# Editing a minibinder against a response regulatory domain

The target is a response regulatory domain-containing protein: MCPVNREGETPRHPNLVTRDTSTETIRDPSQVLVVGRSPVNRVVISKIVERSGLKPISESPDTAARILRSLIPGAVVLDGGADNKDCDNLMSSIAALRRASGKSQPPVILLSTKNGTTESLGLSDIIDVVVAKPITPERLQPVIDRLIGR

The starting design is a 68-residue minibinder: SRKKLQKKMKKALKKIVKYFDRIVELDATGDQSGDTLDEIEANAKKERKAFKRYAKLHRMYIAEELAQ

Modelled complex:
């Protein structure tokens, strides 16, 4: 009498759909994408992000879209520069992320040379909150904390 | 003038980074002695001052940028 052998009961291989790694998106709400043309301002913003215990990911407007193809950060902070348009190239990338998730994630903060709301300044509706420059912890940190839920 | 302001902003930023990083370093030791807590507070005061300096310079930079 042959003993019953469960060799056919080996762990099933998951049905791995091999995907291009560039299409896989990971959500990490502890990370904050910081985008701007001024390296000095990016470092300042990043230190404010760090005060909240969050990890800043610092990019120029030219390199930031690549990050958004693989990461949904907890928030995006945009330095709009002199005319608030330095990061306009990212609006479509963020809109695509929000459509793919079916949610309003990630939230977007614009650091603006002018006081006002997204509506009063005629800015893209992708921008959830406008924070006026100068960049300070008192102005920016509470907004980051609120949007991330800390 | 904007280049001079950028240089001063970078100098203020180096101080912000120096004092913040020292606070992080001290906090990471787990040492809660009075001497360590006093050093943390001294660096926090210096960081706040450097940030106020940066903010003043940044406001001046924006004013010149908008005047162009």
């Amino acid at each position: 009498m042959c003993p019953v052998n469960r060799e056919g009961e080996t762990p099933r291989h998951p049905n791995l759909v091999t995907r291009d790694t560039s299409t896989e998106t990971i959500r990490d709400p502890s990370q904050v994408l910081v985008v701007g043309r001024s390296p000095v301002n990016r470092v300042v913003i990043s230190k404010i992000v760090e005060r909240s215990g969050l990890k800043p990911i610092s990019e120029s407007p030219d390199t930031a879209a690549r990050i958004l193809r693989s990461l949904i950060p907890g928030a995006v902070v945009l330095d709009g520069g002199a005319d608030n348009k330095d990061c306009d190239n990212l609006m479509s990338s963020i809109a695509a992320l929000r459509r793919a998730s079916g949610k309003s994630q990630p939230p977007v903060i614009l650091l603006s040379t002018k006081n006002g709301t997204t509506e009063s300044l005629g800015l893209s509706d992708i921008i959830d909150v406008v924070v006026a420059k100068p960049i300070t912890p008192e102005r920016l940190q509470p907004v980051i904390d609120r949007l991330i839920g800390r | 003038s904007r280049k001079k302001l950028q240089k001063k902003m970078k100098k203020a930023l180096k101080k912000i980074v120096k004092y913040f990083d020292r606070i992080v370093e001290l906090d990471a030791t787990g040492d809660q002695s009075g001497d360590t807590l006093d050093e943390i507070e001294a660096n926090a005061k210096k960081e706040r001052k450097a940030f106020k300096r940066y903010a003043k310079l940044h406001r001046m930079y924006i004013a010149e940028e908008l005047a162009q």

The site spans helices and loops on the target. Its helical part offers the hydrophobic Val40, Val43, Val44, Ile48 and Pro137, along with polar Asn41 and charged Lys47, Glu50 and Arg51. The loops contribute Ala82, Thr113 and the stretch from Lys133 to Thr136. The binder's first helix lies along the helical part, while its second reaches across to the loops.

All structures and binding effects here are computed rather than measured, so they could be mistaken. Each mutant makes one edit to the running best, initially the starting design, and is compared with it.

## 1. Val17 to Ala

For Val17 to Ala, the prediction is a large loss of affinity. Valine, on the binder's first helix, rests against the target's Lys47. Alanine only grazes that lysine, and the binder's Phe20 loses contact with it too. Lysine has a long hydrocarbon stem beneath its charge, and a lone methyl group is probably too small to cover it. Val17 stays.

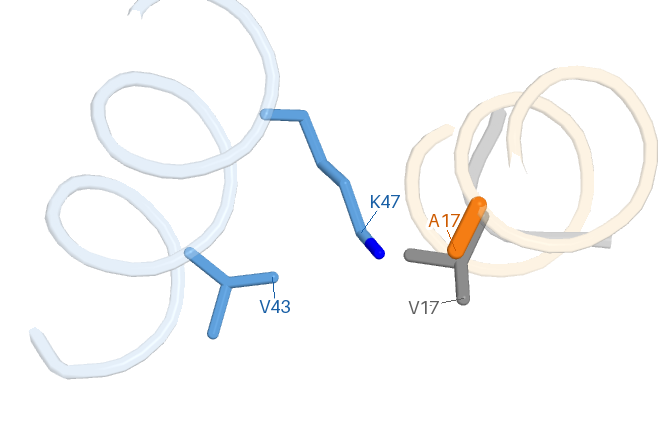
Val17 to Ala, with the old side chain in gray, the new one in orange and the target's Val43 and Lys47 in blue. Dashes in these pictures mark polar contacts in a single prediction; the text follows the consensus of the predictions, so the two can differ.

## 2. His58 to Asp

With His58 to Asp, predicted binding weakens. From the second helix, histidine lies against the target's Lys133, Pro134 and Ile135 and hydrogen bonds to the Ile135 backbone. Aspartate keeps only the Pro134 contact. The shorter, charged side chain seems unable to replace either the ring's surface or its hydrogen bond, so histidine remains.

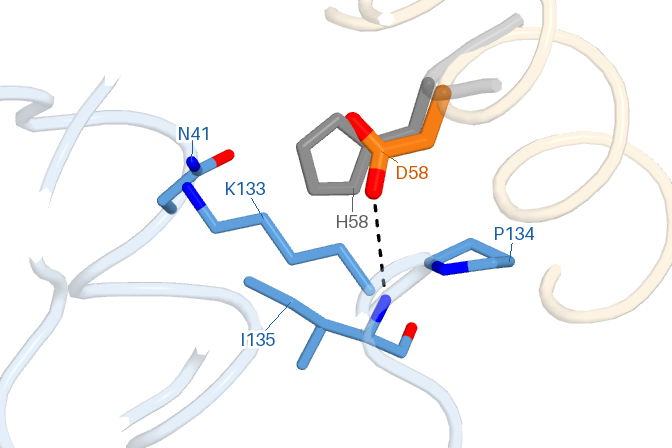
His58 to Asp beside the target's Asn41, Lys133, Pro134 and Ile135.

## 3. Ala55 to Leu

Ala55 to Leu greatly destabilizes the modelled complex. Alanine sits on the second helix, directly against the target's Pro134. With leucine, the binder cannot be placed reliably, so its new contacts are unknown. A likely reason is that the helix passes too close to the target's loop to admit a larger side chain. The edit is dropped.

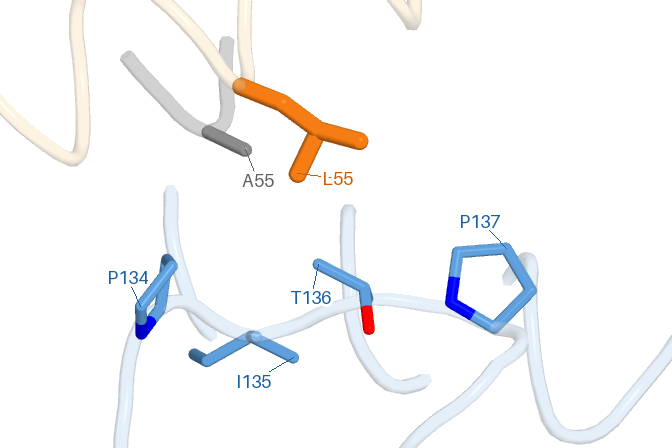
Ala55 to Leu with the target's Pro134, Ile135, Thr136 and Pro137.

## 4. Tyr54 to Thr

Carrying Tyr54 to Thr, the binder is expected to attach far less firmly. This second-helix tyrosine hydrogen bonds to the target's Asn41 and presses on its Val44. The mutant yields no dependable bound structure. Threonine also has a hydroxyl, but presumably lacks the reach and broad surface of the aromatic ring. Tyr54 is kept.

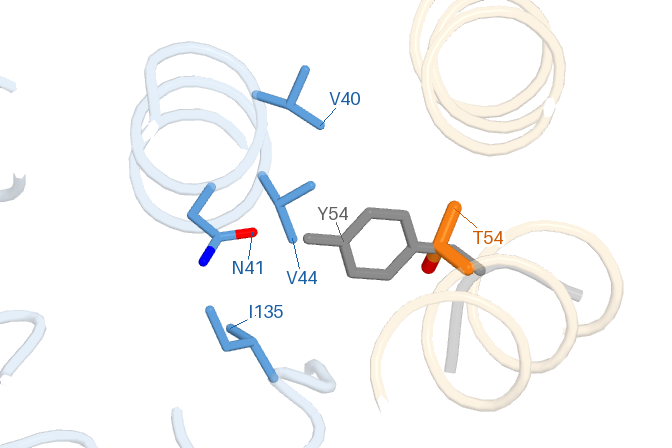
Tyr54 to Thr among the target's Val40, Asn41, Val44 and Ile135.

## 5. Ile62 to His

The predicted outcome of Ile62 to His is a steep loss of affinity. Isoleucine, late in the second helix, nestles against the target's Thr113 and Lys133. With histidine, how the binder docks becomes uncertain. A flat, polar ring may fit the carbon-rich parts of those residues less well than a branched aliphatic group does. The starting design is still the running best.

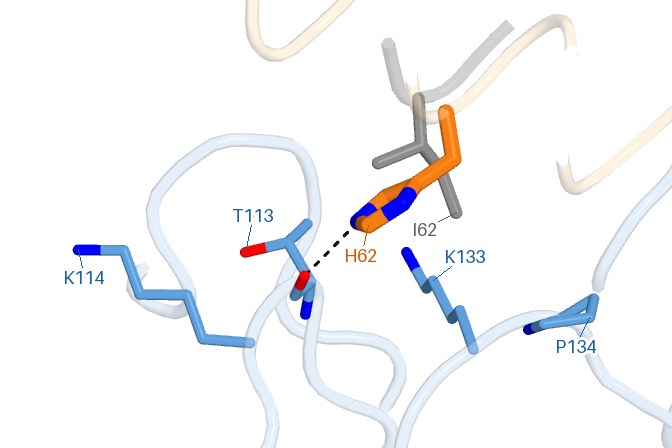
Ile62 to His near the target's Thr113, Lys114, Lys133 and Pro134.

## 6. Phe20 to His

With Phe20 to His, predicted binding improves. Phenylalanine, on the first helix, lies among the target's charged Lys47, Glu50 and Arg51. Histidine gives up the Arg51 contact but stays against Lys47 and Glu50, and it adds a hydrogen bond to Glu50. A polar ring may suit these surroundings, at least in this version of the binder. The mutant becomes the running best.

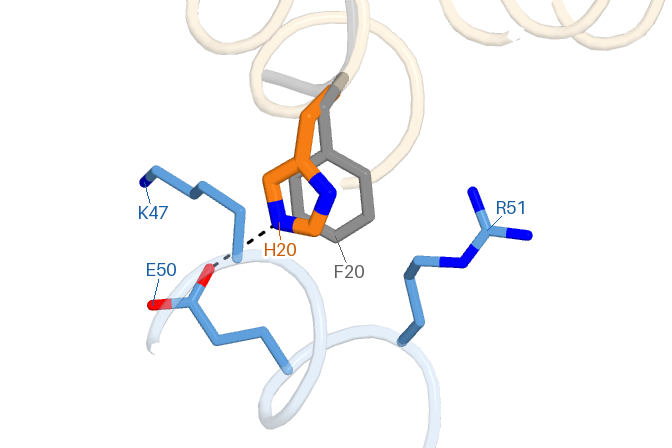
Phe20 to His facing the target's Lys47, Glu50 and Arg51.

## 7. Phe51 to Asn

Phe51 to Asn is computed to destabilize the complex severely. From the second helix, phenylalanine covers a hydrophobic patch formed by the target's Val44, Ile48 and Pro137. No trustworthy binding arrangement emerges with asparagine, which is probably too small and polar to cover the same patch. Phe51 stays.

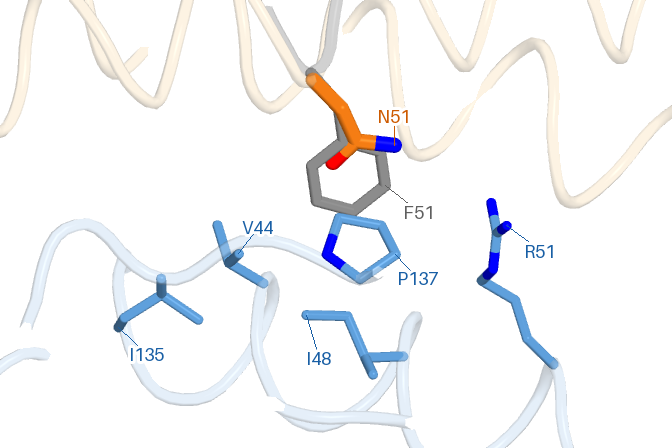
Phe51 to Asn, overlaid on the earlier design's pose, with the target's Val44, Ile48, Arg51, Ile135 and Pro137.

## 8. His20 to Tyr

Carrying His20 to Tyr, the binder is predicted to hold the target much less firmly. Tyrosine touches the target's Glu50 and Arg51, but loses histidine's hydrogen bond to Glu50 and its contact with Lys47. The earlier phenylalanine also lacks that bond, so the larger ring group's failure to settle against Lys47 may be part of the explanation. His20 is retained.

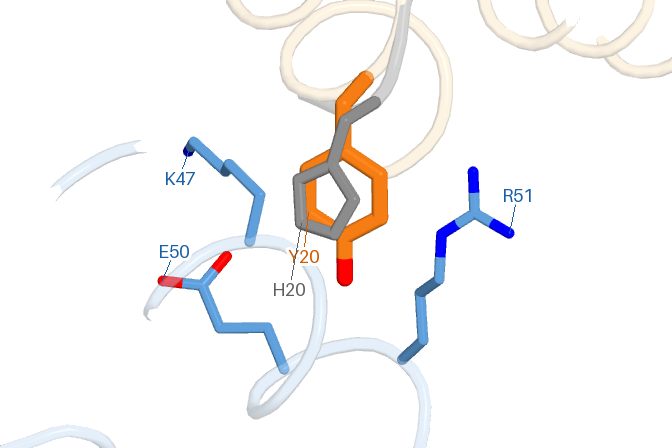
His20 to Tyr alongside the target's Lys47, Glu50 and Arg51.

## 9. Glu65 to Asn

For Glu65 to Asn, the computed result is a large drop in affinity. Glutamate, near the end of the second helix, reaches the target's Ala82, whereas asparagine makes no lasting contact with the target. Length or negative charge could matter, but this modest contact does not by itself explain so large an effect. Glu65 remains.

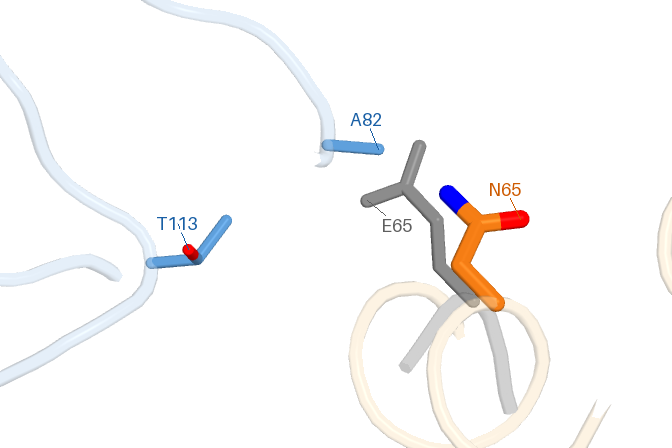
Glu65 to Asn with the target's Ala82 and Thr113.

## 10. Arg59 to Ala

With Arg59 to Ala, modelled binding strengthens. Both side chains touch the target's Pro134 from the second helix, so a methyl group is enough for that contact. In the starting design, the arginine also lies near the target's Arg139, and removing it may ease repulsion between positive charges. Ala59 joins His20 in the running best.

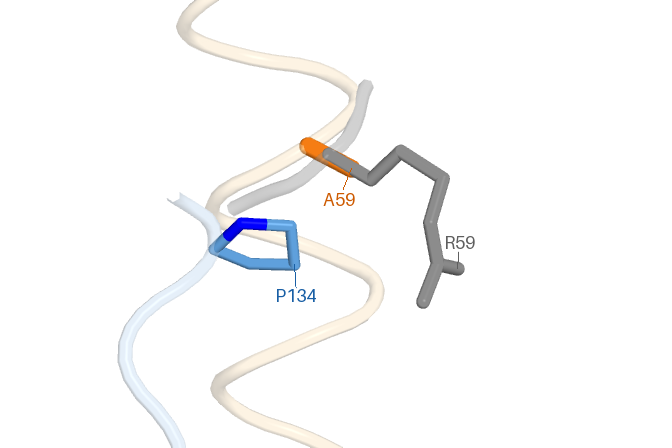
Arg59 to Ala next to the target's Pro134.

## 11. Leu13 to Ala

Leu13 to Ala is predicted to stabilize the complex. Leucine, on the first helix, covers the target's Val40, Val43 and Val44, while alanine only brushes Val40 and Val44.

Other contacts shift as well. The binder's Ile16 now meets the target's Val44 and the binder's Phe51 meets the target's Arg51, although the binder's Tyr54 loses a contact with the target's Val40. Removing bulk may let the helices settle differently, outweighing the lost packing. Ala13 is carried forward with His20 and Ala59.

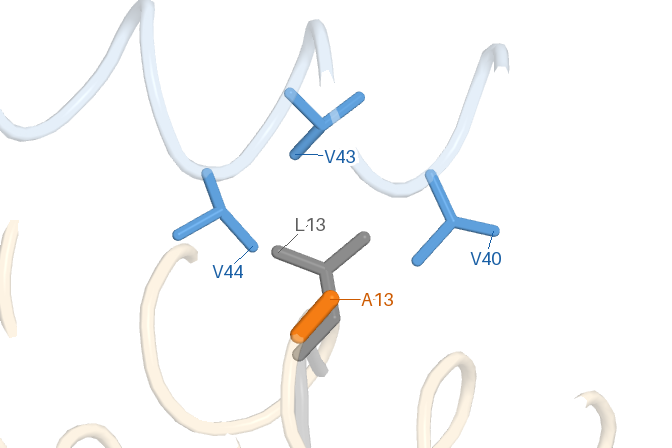
Leu13 to Ala opposite the target's Val40, Val43 and Val44.

## 12. Ile16 to Arg

Carrying Ile16 to Arg, the binder is expected to attach much more weakly. This first-helix isoleucine leans on the target's Val44 and Lys47. Arginine leaves the binder's placement unresolved, plausibly because it brings a long, positive side chain up to a hydrophobic valine and a like-charged lysine. The running best is unchanged.

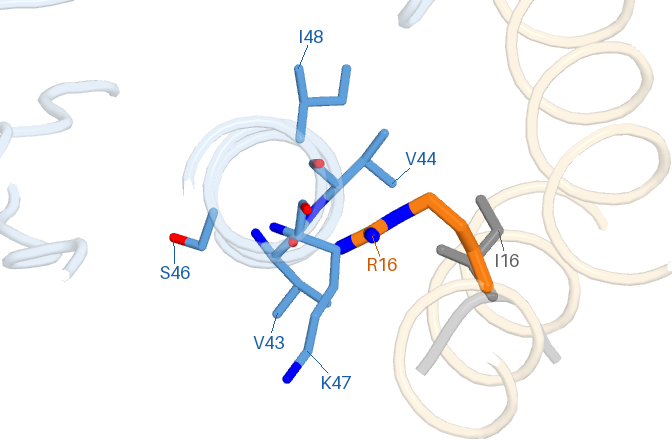
Ile16 to Arg, superimposed on the earlier design's pose, with the target's Val43, Val44, Ser46, Lys47 and Ile48.

## 13. Ile16 to Asn

Ile16 to Asn brings a predicted loss of affinity. Asparagine gives up isoleucine's contact with the target's Val44 and only skims its Lys47. The penalty is milder than with arginine, but together the two mutants suggest that this position needs nonpolar surface. Ile16 stays.

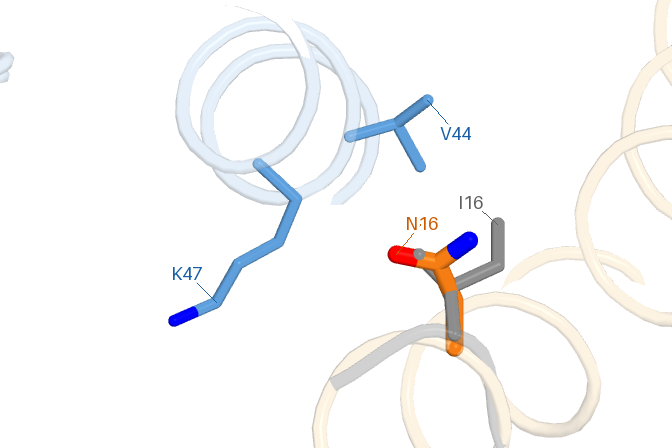
Ile16 to Asn beside the target's Val44 and Lys47.

## 14. His20 to Phe

With His20 to Phe, predicted binding holds about steady. In the running best, histidine now touches the target's Lys47, Glu50 and Arg51. Phenylalanine keeps these contacts and loses only the hydrogen bond to Glu50.

That bond therefore seems dispensable here. Histidine's earlier advantage may depend on the rest of the binder, which has since gained Ala13 and Ala59. The running best keeps His20.

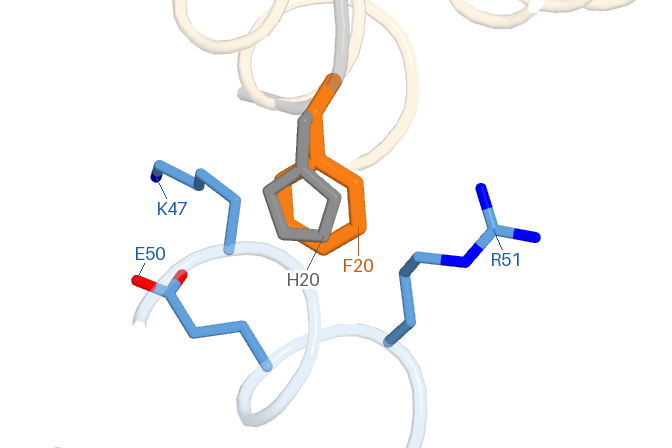
His20 to Phe among the target's Lys47, Glu50 and Arg51.

## 15. Met9 to Val

Met9 to Val destabilizes the computed complex. Methionine, on the first helix, lightly touches the target's Val40 and Asn41, while valine grazes only Val40. Farther away, the binder's Ile16 parts from the target's Lys47, and the binder's His20 and Phe51 both leave the target's Arg51. Valine branches close to the backbone and is less comfortable in helices, so it may alter how the binder sits. Met9 is kept.

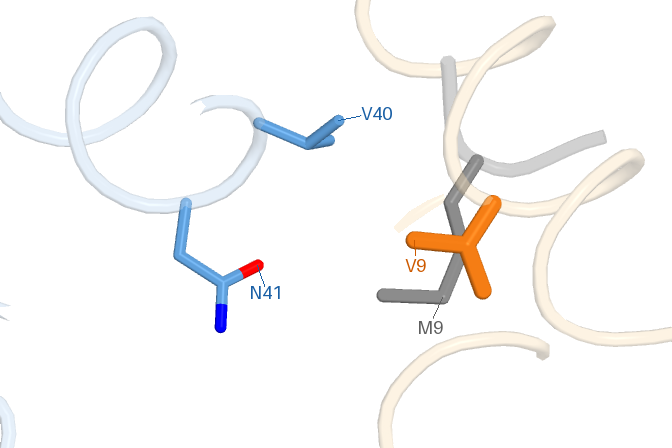
Met9 to Val near the target's Val40 and Asn41.

## 16. Ile62 to Trp

Carrying Ile62 to Trp, the binder is predicted to grip far less firmly. Tryptophan keeps isoleucine's contact with the target's Thr113 but loses Lys133. The binder's His58 also loses its hydrogen bond to the target's Ile135 backbone, and the binder's Ala59 leaves the target's Pro134. The bulky ring may push the second helix off the loop. As with histidine, a ring seems a poor fit here, and Ile62 remains.

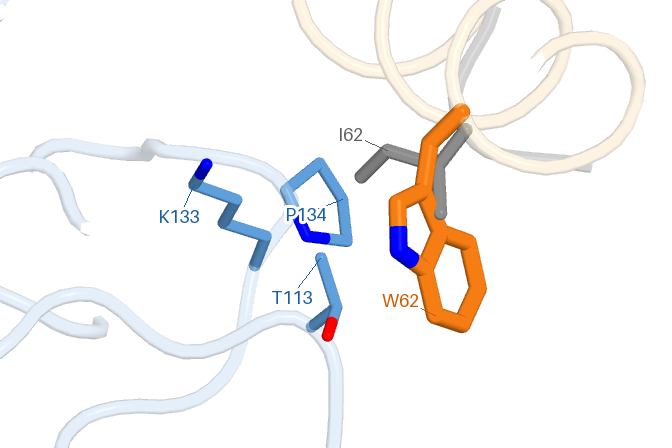
Ile62 to Trp with the target's Thr113, Lys133 and Pro134.

## The final design

The best design overall combines Leu13 to Ala, Phe20 to His and Arg59 to Ala: SRKKLQKKMKKAAKKIVKYHDRIVELDATGDQSGDTLDEIEANAKKERKAFKRYAKLHAMYIAEELAQ

It is predicted to bind far better than the starting design, and its interface is modelled with confidence.

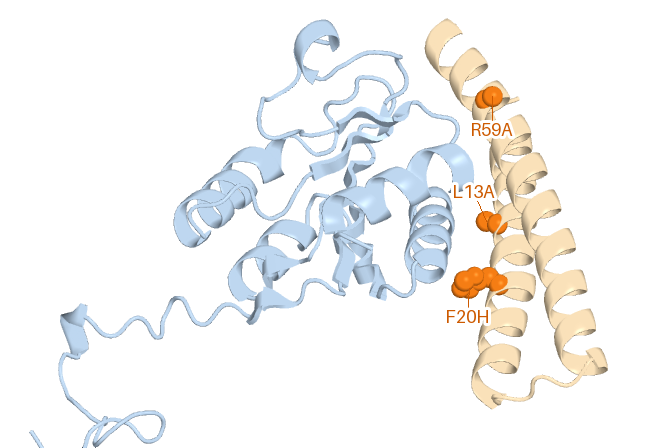
The final complex, with the target in pale blue, the binder in pale orange and the edited side chains Ala13, His20 and Ala59 as orange spheres.

## What this target wants from a binder

On the target's helical surface, the predictions favor aromatic and aliphatic side chains. The binder's Phe51 covers the hydrophobic patch, and its Tyr54 combines packing with a hydrogen bond to the target's Asn41. The binder's Ile16 and Val17 supply nonpolar surface around the target's Val44 and Lys47. At binder position 20, histidine and phenylalanine serve about equally in the final setting. Salt bridges join the binder's Asp21 and Glu47 to the target's Lys47 and Arg51, respectively, though no edit tests them.

Along the target's loops, the predictions favor a binder with His58 for its backbone hydrogen bond, small side chains at 55 and 59, aliphatic Ile62 and the reach of Glu65.

They argue against extra bulk at binder position 55, histidine or tryptophan at 62, tyrosine at 20, valine at 9, polar side chains at 16, and smaller ones at 17, 51 or 54. Bigger is not always favored, however: at both 13 and 59, alanine gives better predicted binding than the longer side chain it replaces.